Mutating a minibinder against an AraC effector-binding domain

The target is an AraC effector-binding domain-containing protein from the Terrabacteria group: MTYQVTVTDATARPTAVIAATTTWQEFPTLWKELLDEVWTCLRAAGIHHGCRNIMLYHDDVPHIEIGVELPHPCPLTGRVVPSTLPAGRAATTVHRGPYTGLASAHQAVLTWCTTQDLQPLGPRWEIYGPHHDDPTKTQTEVHWLLP

The starting design is a 76-residue minibinder: NRRKGRKPISPKEFREFLRDSAKAYKEKFPDDDKDEIKENVDFVLSILLFNGVYKVYDDPKEIAEHEKVFEDVVNE

The predicted pose of the binder on its target:
Amino acid sequence: MTYQVTVTDATARPTAVIAATTTWQEFPTLWKELLDEVWTCLRAAGIHHGCRNIMLYHDDVPHIEIGVELPHPCPLTGRVVPSTLPAGRAATTVHRGPYTGLASAHQAVLTWCTTQDLQPLGPRWEIYGPHHDDPTKTQTEVHWLLP
Amino acid sequence: NRRKGRKPISPKEFREFLRDSAKAYKEKFPDDDKDEIKENVDFVLSILLFNGVYKVYDDPKEIAEHEKVFEDVVNE
Repeated sequence: MTYQVTVTDATARPTAVIAATTTWQEFPTLWKELLDEVWTCLRAAGIHHGCRNIMLYHDDVPHIEIGVELPHPCPLTGRVVPSTLPAGRAATTVHRGPYTGLASAHQAVLTWCTTQDLQPLGPRWEIYGPHHDDPTKTQTEVHWLLP
Repeated sequence: NRRKGRKPISPKEFREFLRDSAKAYKEKFPDDDKDEIKENVDFVLSILLFNGVYKVYDDPKEIAEHEKVFEDVVNE
């Protein structure tokens, strides 16, 4: 798959998230539990659908934020807190297809940055588009923060 | 590539990890169907490949073995 990578001016998009410190061994069972907890909070506030899921990795530990884009404030409870996606220059692509290709999308961004003599700062995030019964139509934005 | 120091797990260790992940998902989300379970497994696989936990992702034999793990968990 060929990825088109662009530099964008990422905005500080408001989110509702749970922040966690985890390990790559723990991550596979943790991420869904945390996202479900965010959605339980949103449903209690009257939001049942229509928010894009997001994943933000601050570093390689990883320190993560998982939840949703939330452009309009709503009451948040428990561990769910308001946050934002990073703002500034970002190297960005859109992965089209099943999640098995996300690794290739991230790698394409990193490889492209190298060809441009750019060093990403570390933070990177994914914004997940609507679910499709045909996974070849699923779109996931991939962003890496630049200096 | 500046992501040094990571020690990838063996293909066998990764298959066991994938199996455990799929089972944990199925247990925790029993209303999810086969396609939703597969989507979760695919997401996890991609995250682990990206972060250097598992380095073998273009080998057709390894891909077939990962698919077999998924099918075994779904059919249990």

The site on the target is rich in aromatic residues, including Trp24, Phe27, Trp31, Tyr99, Tyr128 and Trp144, with charges at Lys32, Glu33, Asp60 and Arg124. The binder meets it mainly through its first and second helices. All structures and binding changes here are computed by a model, and none is measured. Each candidate is made from and compared with the reference, meaning the best design so far.

Does S46V/F50T reduce the binder's predicted affinity for the target? Yes, it reduces it, and the starting design remains the reference. In the binder's second helix, Ser46 hydrogen-bonds to the target backbone at Tyr99, Leu102 and Ala103, while Phe50 rests against the target's Ala103, His106 and Trp144. The candidate cannot be placed reliably. Valine has no hydroxyl and threonine has no ring, so either mutation could be responsible.

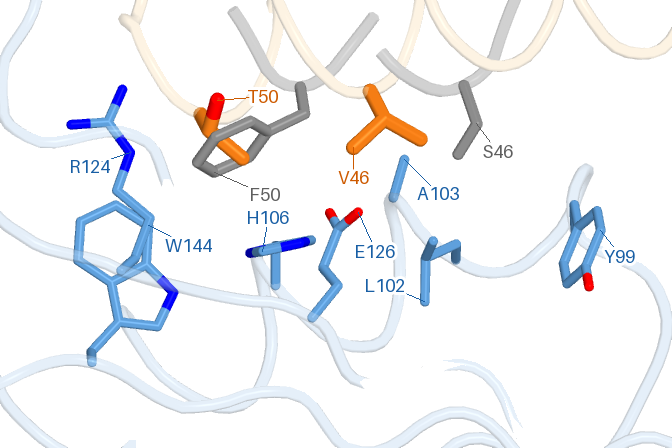
S46V/F50T near the target's Tyr99, Ala103, His106 and Trp144, with old side chains in gray, new ones in orange and target residues in blue. These views use one predicted model apiece and draw its polar contacts as dashes; some don't hold up in repeat predictions, and the text doesn't count them.

Gain, loss or no change from F43V? A predicted loss. The binder's Phe43, in the second helix, sits among the target's Phe27, Trp31, Tyr99, Leu102 and Tyr128. No dependable bound structure emerges with valine, which is hydrophobic too but probably too small to fill this aromatic pocket.

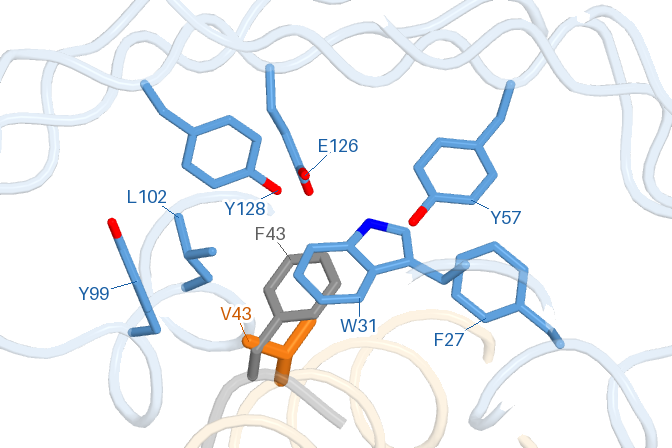
F43V with the target's Phe27, Trp31, Tyr99 and Tyr128.

In your view, does K55L make the binder stick better to the target? Yes, it improves predicted binding, and this candidate becomes the reference. Neither lysine nor leucine at this second-helix position keeps a steady hold on the target. Elsewhere, the binder's Asp32 gains a salt bridge to the target's Lys32, and the binder's Asn40 and Val44 settle against the target's Trp31. Leucine may steady the binder's own fold, but that is only an inference.

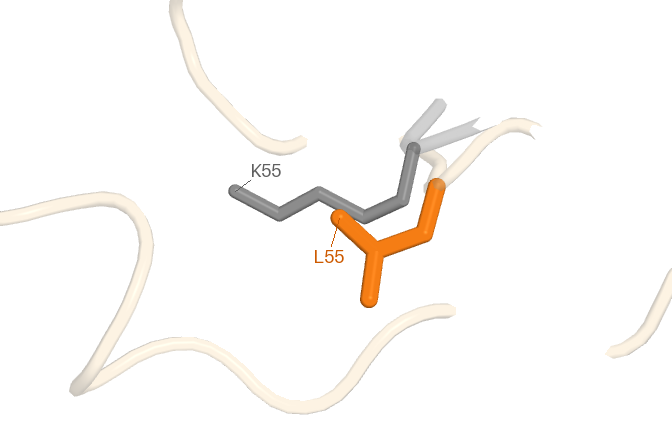
K55L, with no target residue near enough to be drawn.

Is S21R something I'd regret ordering, binding-wise? Probably; predicted binding gets worse. Like serine, arginine at this first-helix position lies against the target's Pro28. However, packing is lost between the binder's Lys28 and the target's Glu33, and between the binder's Ile47 and the target's Leu102. The much longer side chain may nudge the binder out of its close fit.

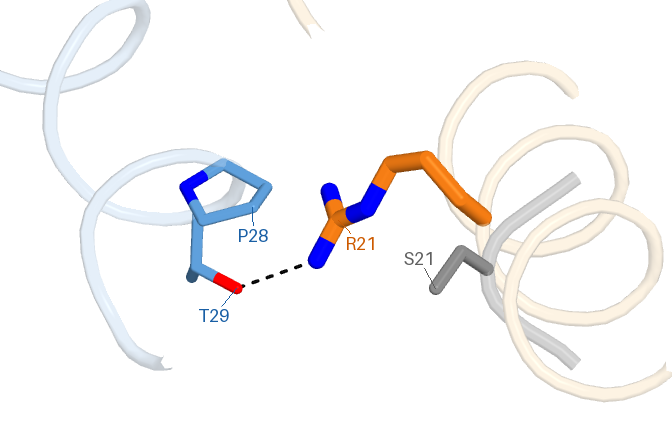
S21R beside the target's Pro28 and Thr29, with the old binder laid onto the new pose.

Relative to the reference, is the D42W candidate a tighter or a looser binder? Far looser, by prediction. The binder's Asp42, in the second helix, lies against the target's Tyr99 and Thr100. With tryptophan, the model finds no convincing way to seat the binder. A plausible reading is that this spot has room for a short polar side chain but not a bulky ring system.

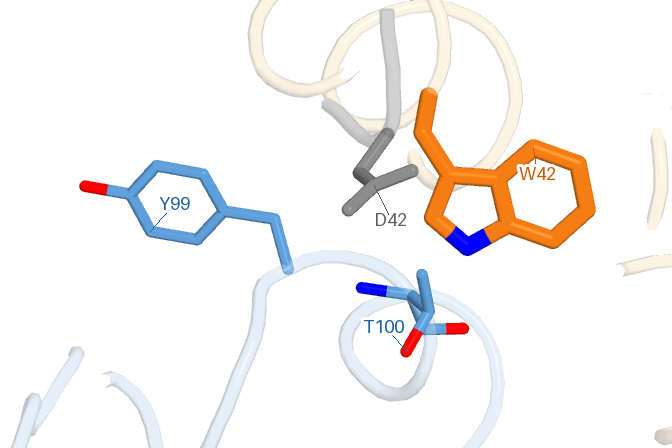
D42W beside the target's Tyr99 and Thr100.

Is binding to the target diminished in the I47R candidate? Yes, predicted binding is greatly diminished. Ile47 extends from the binder's second helix to the target's Trp24, Phe27, Tyr57 and Leu102. The arginine complex is too uncertain to interpret, but burying a long, charged side chain among these largely nonpolar residues would likely be costly.

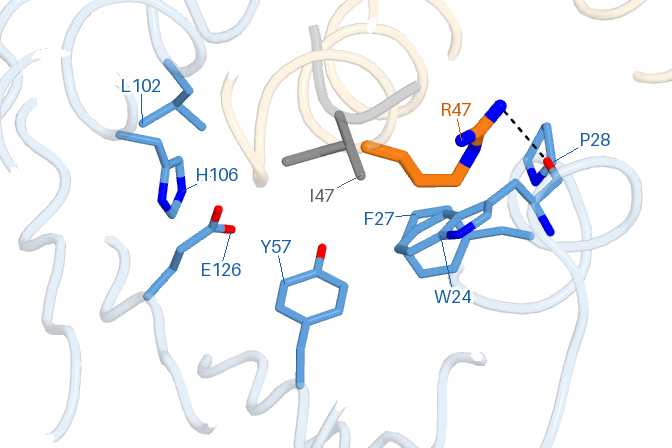
I47R with the target's Trp24, Phe27, Tyr57 and Leu102.

Does K38R reduce the binder's computed affinity? Yes, it does. This second-helix position keeps its positive charge and has no persistent contact with the target in either form. Farther away, the binder's Phe17 loses its packing against the target's Gln25. The contacts do not explain why so conservative a mutation has this effect.

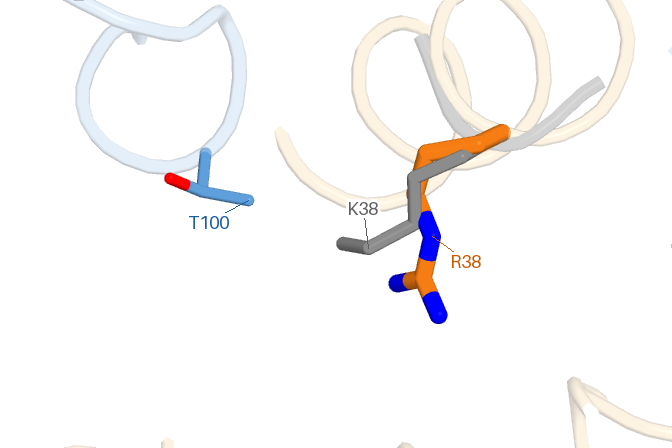
K38R with the target's Thr100.

Gain, loss or no change from K28D? A loss, according to the model. Lys28, in the binder's first helix, touches the target's Thr29 and Glu33 and forms a salt bridge with the latter. Aspartate instead puts a negative charge near that glutamate, and the bridge from the binder's Asp32 to the target's Lys32 also disappears. Turning attraction into repulsion is the likely cause.

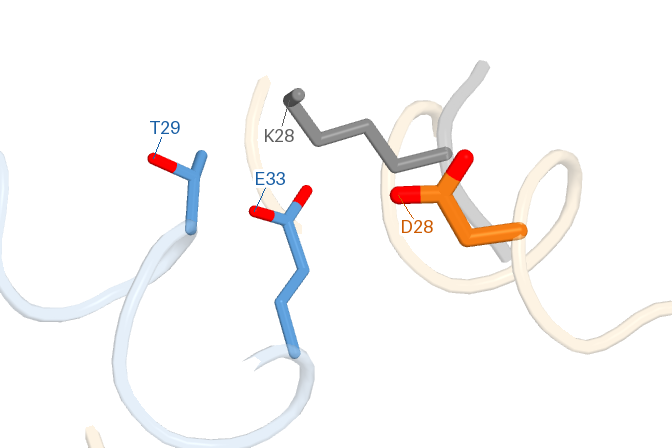
K28D beside the target's Thr29 and Glu33.

I would appreciate your view on N51Q: does it make the binder stick better? No, it makes predicted binding much worse. The binder's Asn51, in the second helix, leans on the target's Trp24 and hydrogen-bonds to the target's Arg124. Glutamine offers the same amide one carbon farther out, yet yields no trustworthy complex. The added reach may misplace that neutral hydrogen-bonding group.

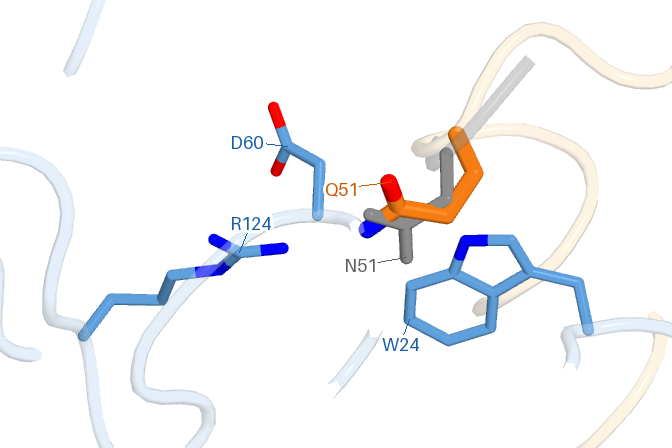
N51Q with the target's Trp24, Asp60 and Arg124.

Would I regret ordering F43K, as far as binding goes? Probably; modelled binding gets much worse. The binder gives up the ring that fits among the target's Phe27, Trp31, Tyr99, Leu102 and Tyr128, and its placement becomes uncertain. Lysine presumably lacks the broad surface this pocket suits, and it brings a charge that is hard to bury.

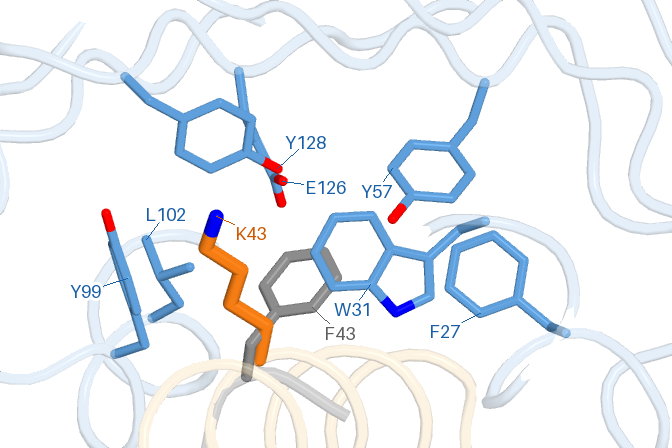
F43K with the target's Phe27, Trp31, Tyr99 and Tyr128.

Compared with the reference, is the F43W candidate tighter or looser? Tighter, by prediction, and F43W joins K55L in the reference. Tryptophan keeps phenylalanine's contacts with the target's Phe27, Trp31, Tyr99 and Tyr128, reaches Met55 in place of Leu102, and adds a hydrogen bond to Tyr128. The larger ring system, with its NH donor, appears to suit the pocket better. Elsewhere, the binder's Glu36 gains a salt bridge to the target's Lys32, although the binder's Arg3 nears the like-charged target Arg124 and the binder's Ile47 parts from the target's Leu102.

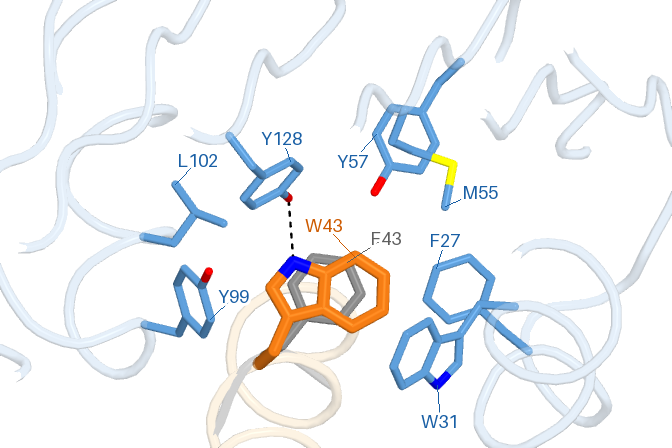
F43W with the target's Phe27, Trp31, Met55, Tyr99 and Tyr128.

Is binding diminished in the N51L candidate? Yes, the model has it sharply diminished. Leucine is close in size to the binder's Asn51 and might still lie against the target's Trp24, but it cannot keep the hydrogen bond to the target's Arg124. With no reliable structure to inspect, the need for a polar partner to that arginine remains an inference.

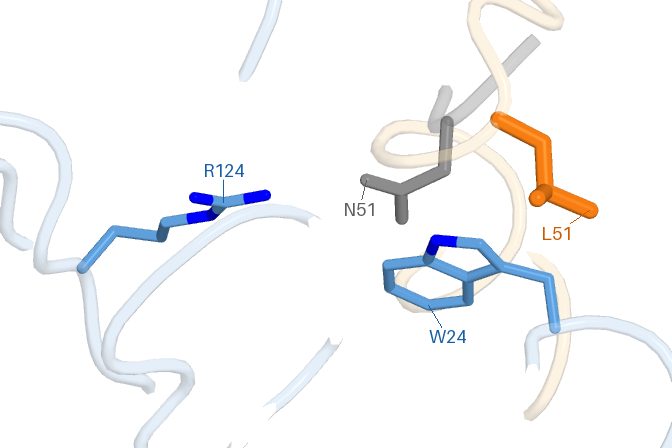
N51L beside the target's Trp24 and Arg124.

Does K28H/E39T reduce the binder's expected affinity? Yes, it lowers it. At binder position 28, histidine still touches the target's Glu33, but a hydrogen bond replaces the salt bridge. At position 39 in the binder's second helix, threonine rests on the target's Tyr99 as glutamate does. The binder's Tyr25 also leaves the target's Thr29, and the binder's Glu36 loses its bridge to the target's Lys32. Weaker charge pairing may explain the result, though the mutations cannot be judged separately.

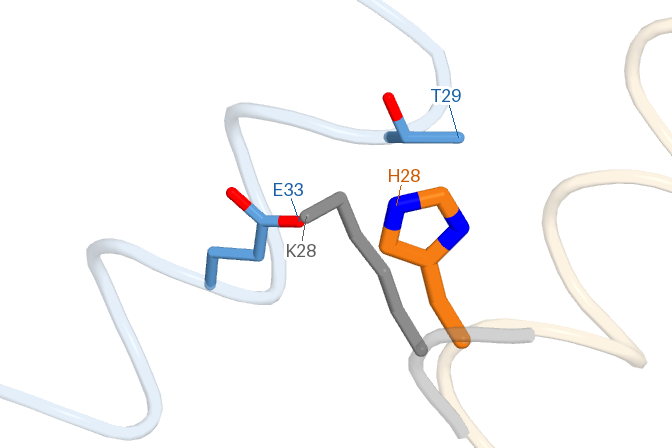
K28H beside the target's Thr29 and Glu33.

Gain, loss or no change from N1T/W43V? A large predicted loss. Asn1, in the binder's opening loop, has no lasting contact with the target, whereas the binder's Trp43 fills the aromatic pocket and hydrogen-bonds to the target's Tyr128. The model cannot settle on a bound arrangement. The earlier F43V result makes valine the likelier culprit, but this pair alone does not establish that.

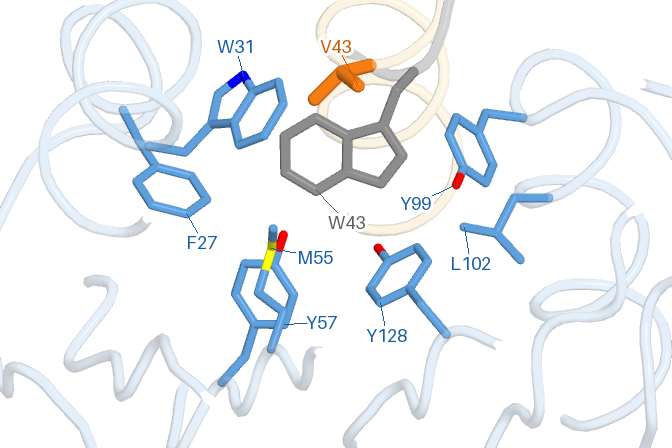
W43V with the target's Phe27, Trp31, Met55, Tyr57 and Tyr128.

What is your view of W43V alone: does it make the binder stick better? No, it makes computed binding much worse, again without a credible placement. Removing the binder's tryptophan ring, and with it the pocket packing and the hydrogen bond to the target's Tyr128, is the probable cause. This mutation is enough for a large predicted loss without N1T.

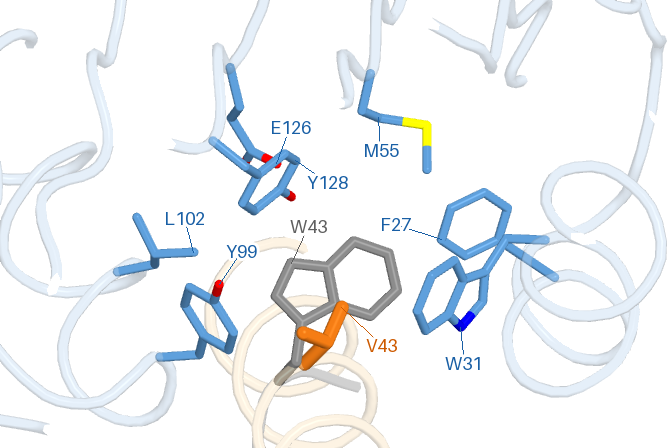
W43V with the target's Phe27, Trp31, Met55, Tyr99 and Tyr128.

Is W43M an order I'd regret, binding-wise? Probably; predicted binding falls steeply. Methionine still touches the target's Trp31, Tyr99 and Tyr128, but it misses Phe27 and Met55 and loses the hydrogen bond. Other contacts shift as well: the binder's Phe29 trades the target's Glu33 for Asp36, the binder's Leu48 replaces Ser21 against the target's Pro28, and the binder's Tyr25 leaves the target's Thr29. A flexible hydrophobic chain seems a poor substitute for a broad aromatic ring.

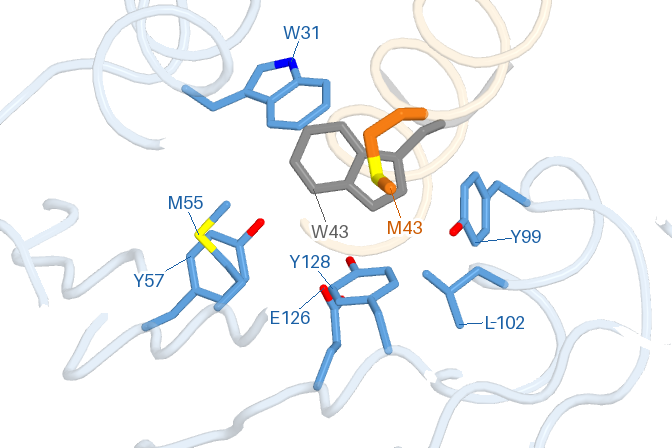
W43M with the target's Trp31, Met55, Tyr99 and Tyr128.

Against the reference, is N40I/S46W a tighter or a looser binder? Much looser, in the model. Both positions lie in the binder's second helix, where Asn40 touches the target's Trp31 and Ser46 hydrogen-bonds to the target backbone at Tyr99, Leu102 and Ala103. The new contacts cannot be read with confidence. Tryptophan probably crowds the space that serine fits, although a cost from N40I cannot be excluded.

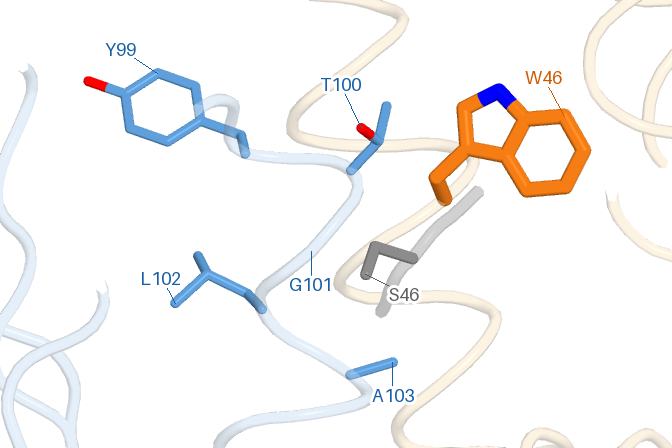
S46W beside the target stretch from Tyr99 to Ala103.

Is binding to the target diminished in the N51E/G52Q candidate? No; predicted binding is greatly enhanced, and both mutations enter the reference. The binder's Glu51 stays against the target's Trp24 and turns the hydrogen bond with the target's Arg124 into a salt bridge, despite lying near the negatively charged target Asp60. Next along the helix, the binder's Gln52 just grazes that same tryptophan, where glycine has no steady contact.

The first helix adjusts too. The binder's Phe17 trades the target's Pro28 for Trp24, the binder's Tyr25 trades the target's Thr29 for Trp31, and the binder's Lys28 picks up Thr29 on the target. The bridge from the binder's Asp32 to the target's Lys32 is lost. Since similarly sized glutamine fares poorly at position 51, the new charge is an appealing explanation, but neither mutation is tested alone and the gain belongs to the pair.

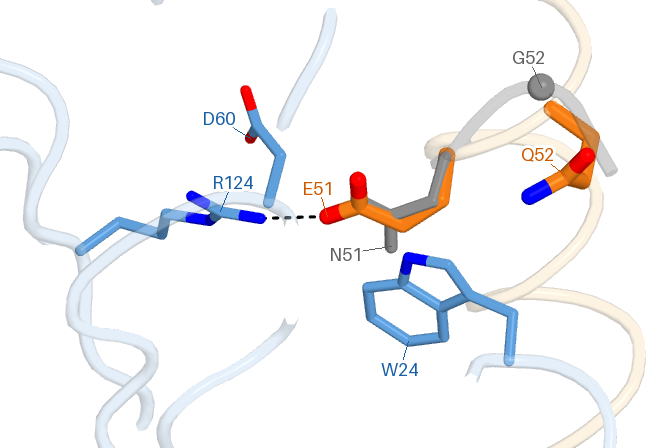
N51E/G52Q with the target's Trp24, Asp60 and Arg124.

The best design overall carries F43W/N51E/G52Q/K55L. It is predicted to bind far better than the starting design, and its interface is modelled with confidence.

Its sequence is: NRRKGRKPISPKEFREFLRDSAKAYKEKFPDDDKDEIKENVDWVLSILLFEQVYLVYDDPKEIAEHEKVFEDVVNE

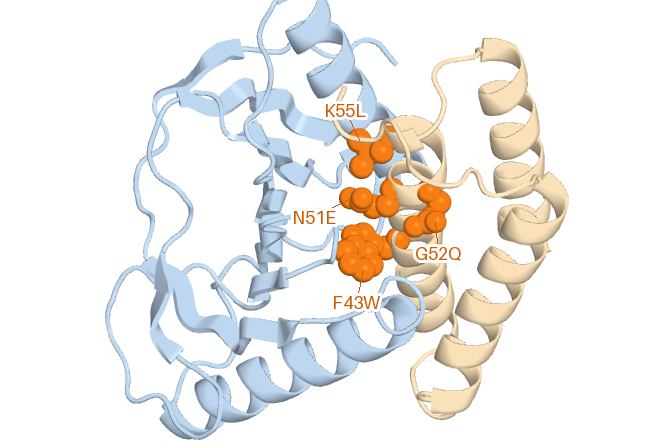
The whole final complex, with the target in pale blue, the binder in pale orange and the side chains that differ from the start as orange spheres.

What does this target want from a binder? The predictions favor an interface carried by the binder's second helix, with a large aromatic side chain at position 43. Tryptophan does best there, filling the pocket and hydrogen-bonding to the target's Tyr128. They also favor hydrophobic Ile47 against the target's Trp24 and Phe27, and a well-placed partner for the target's Arg124, best supplied by Glu51 accompanied by Gln52. The binder's small, hydrogen-bonding Ser46 and aromatic Phe50 look worth keeping, though that evidence comes only from paired mutations. Around this core, the predictions favor a positive Lys28 facing the target's Glu33, compact binder residues at 21 and 42, lysine over arginine at 38, and leucine at 55, whose benefit appears indirect.

The choices they disfavor in the binder are valine, methionine or lysine at 43, arginine at 47, glutamine or leucine at 51, a negative charge at 28, and bulky side chains at 21, 42 and probably 46.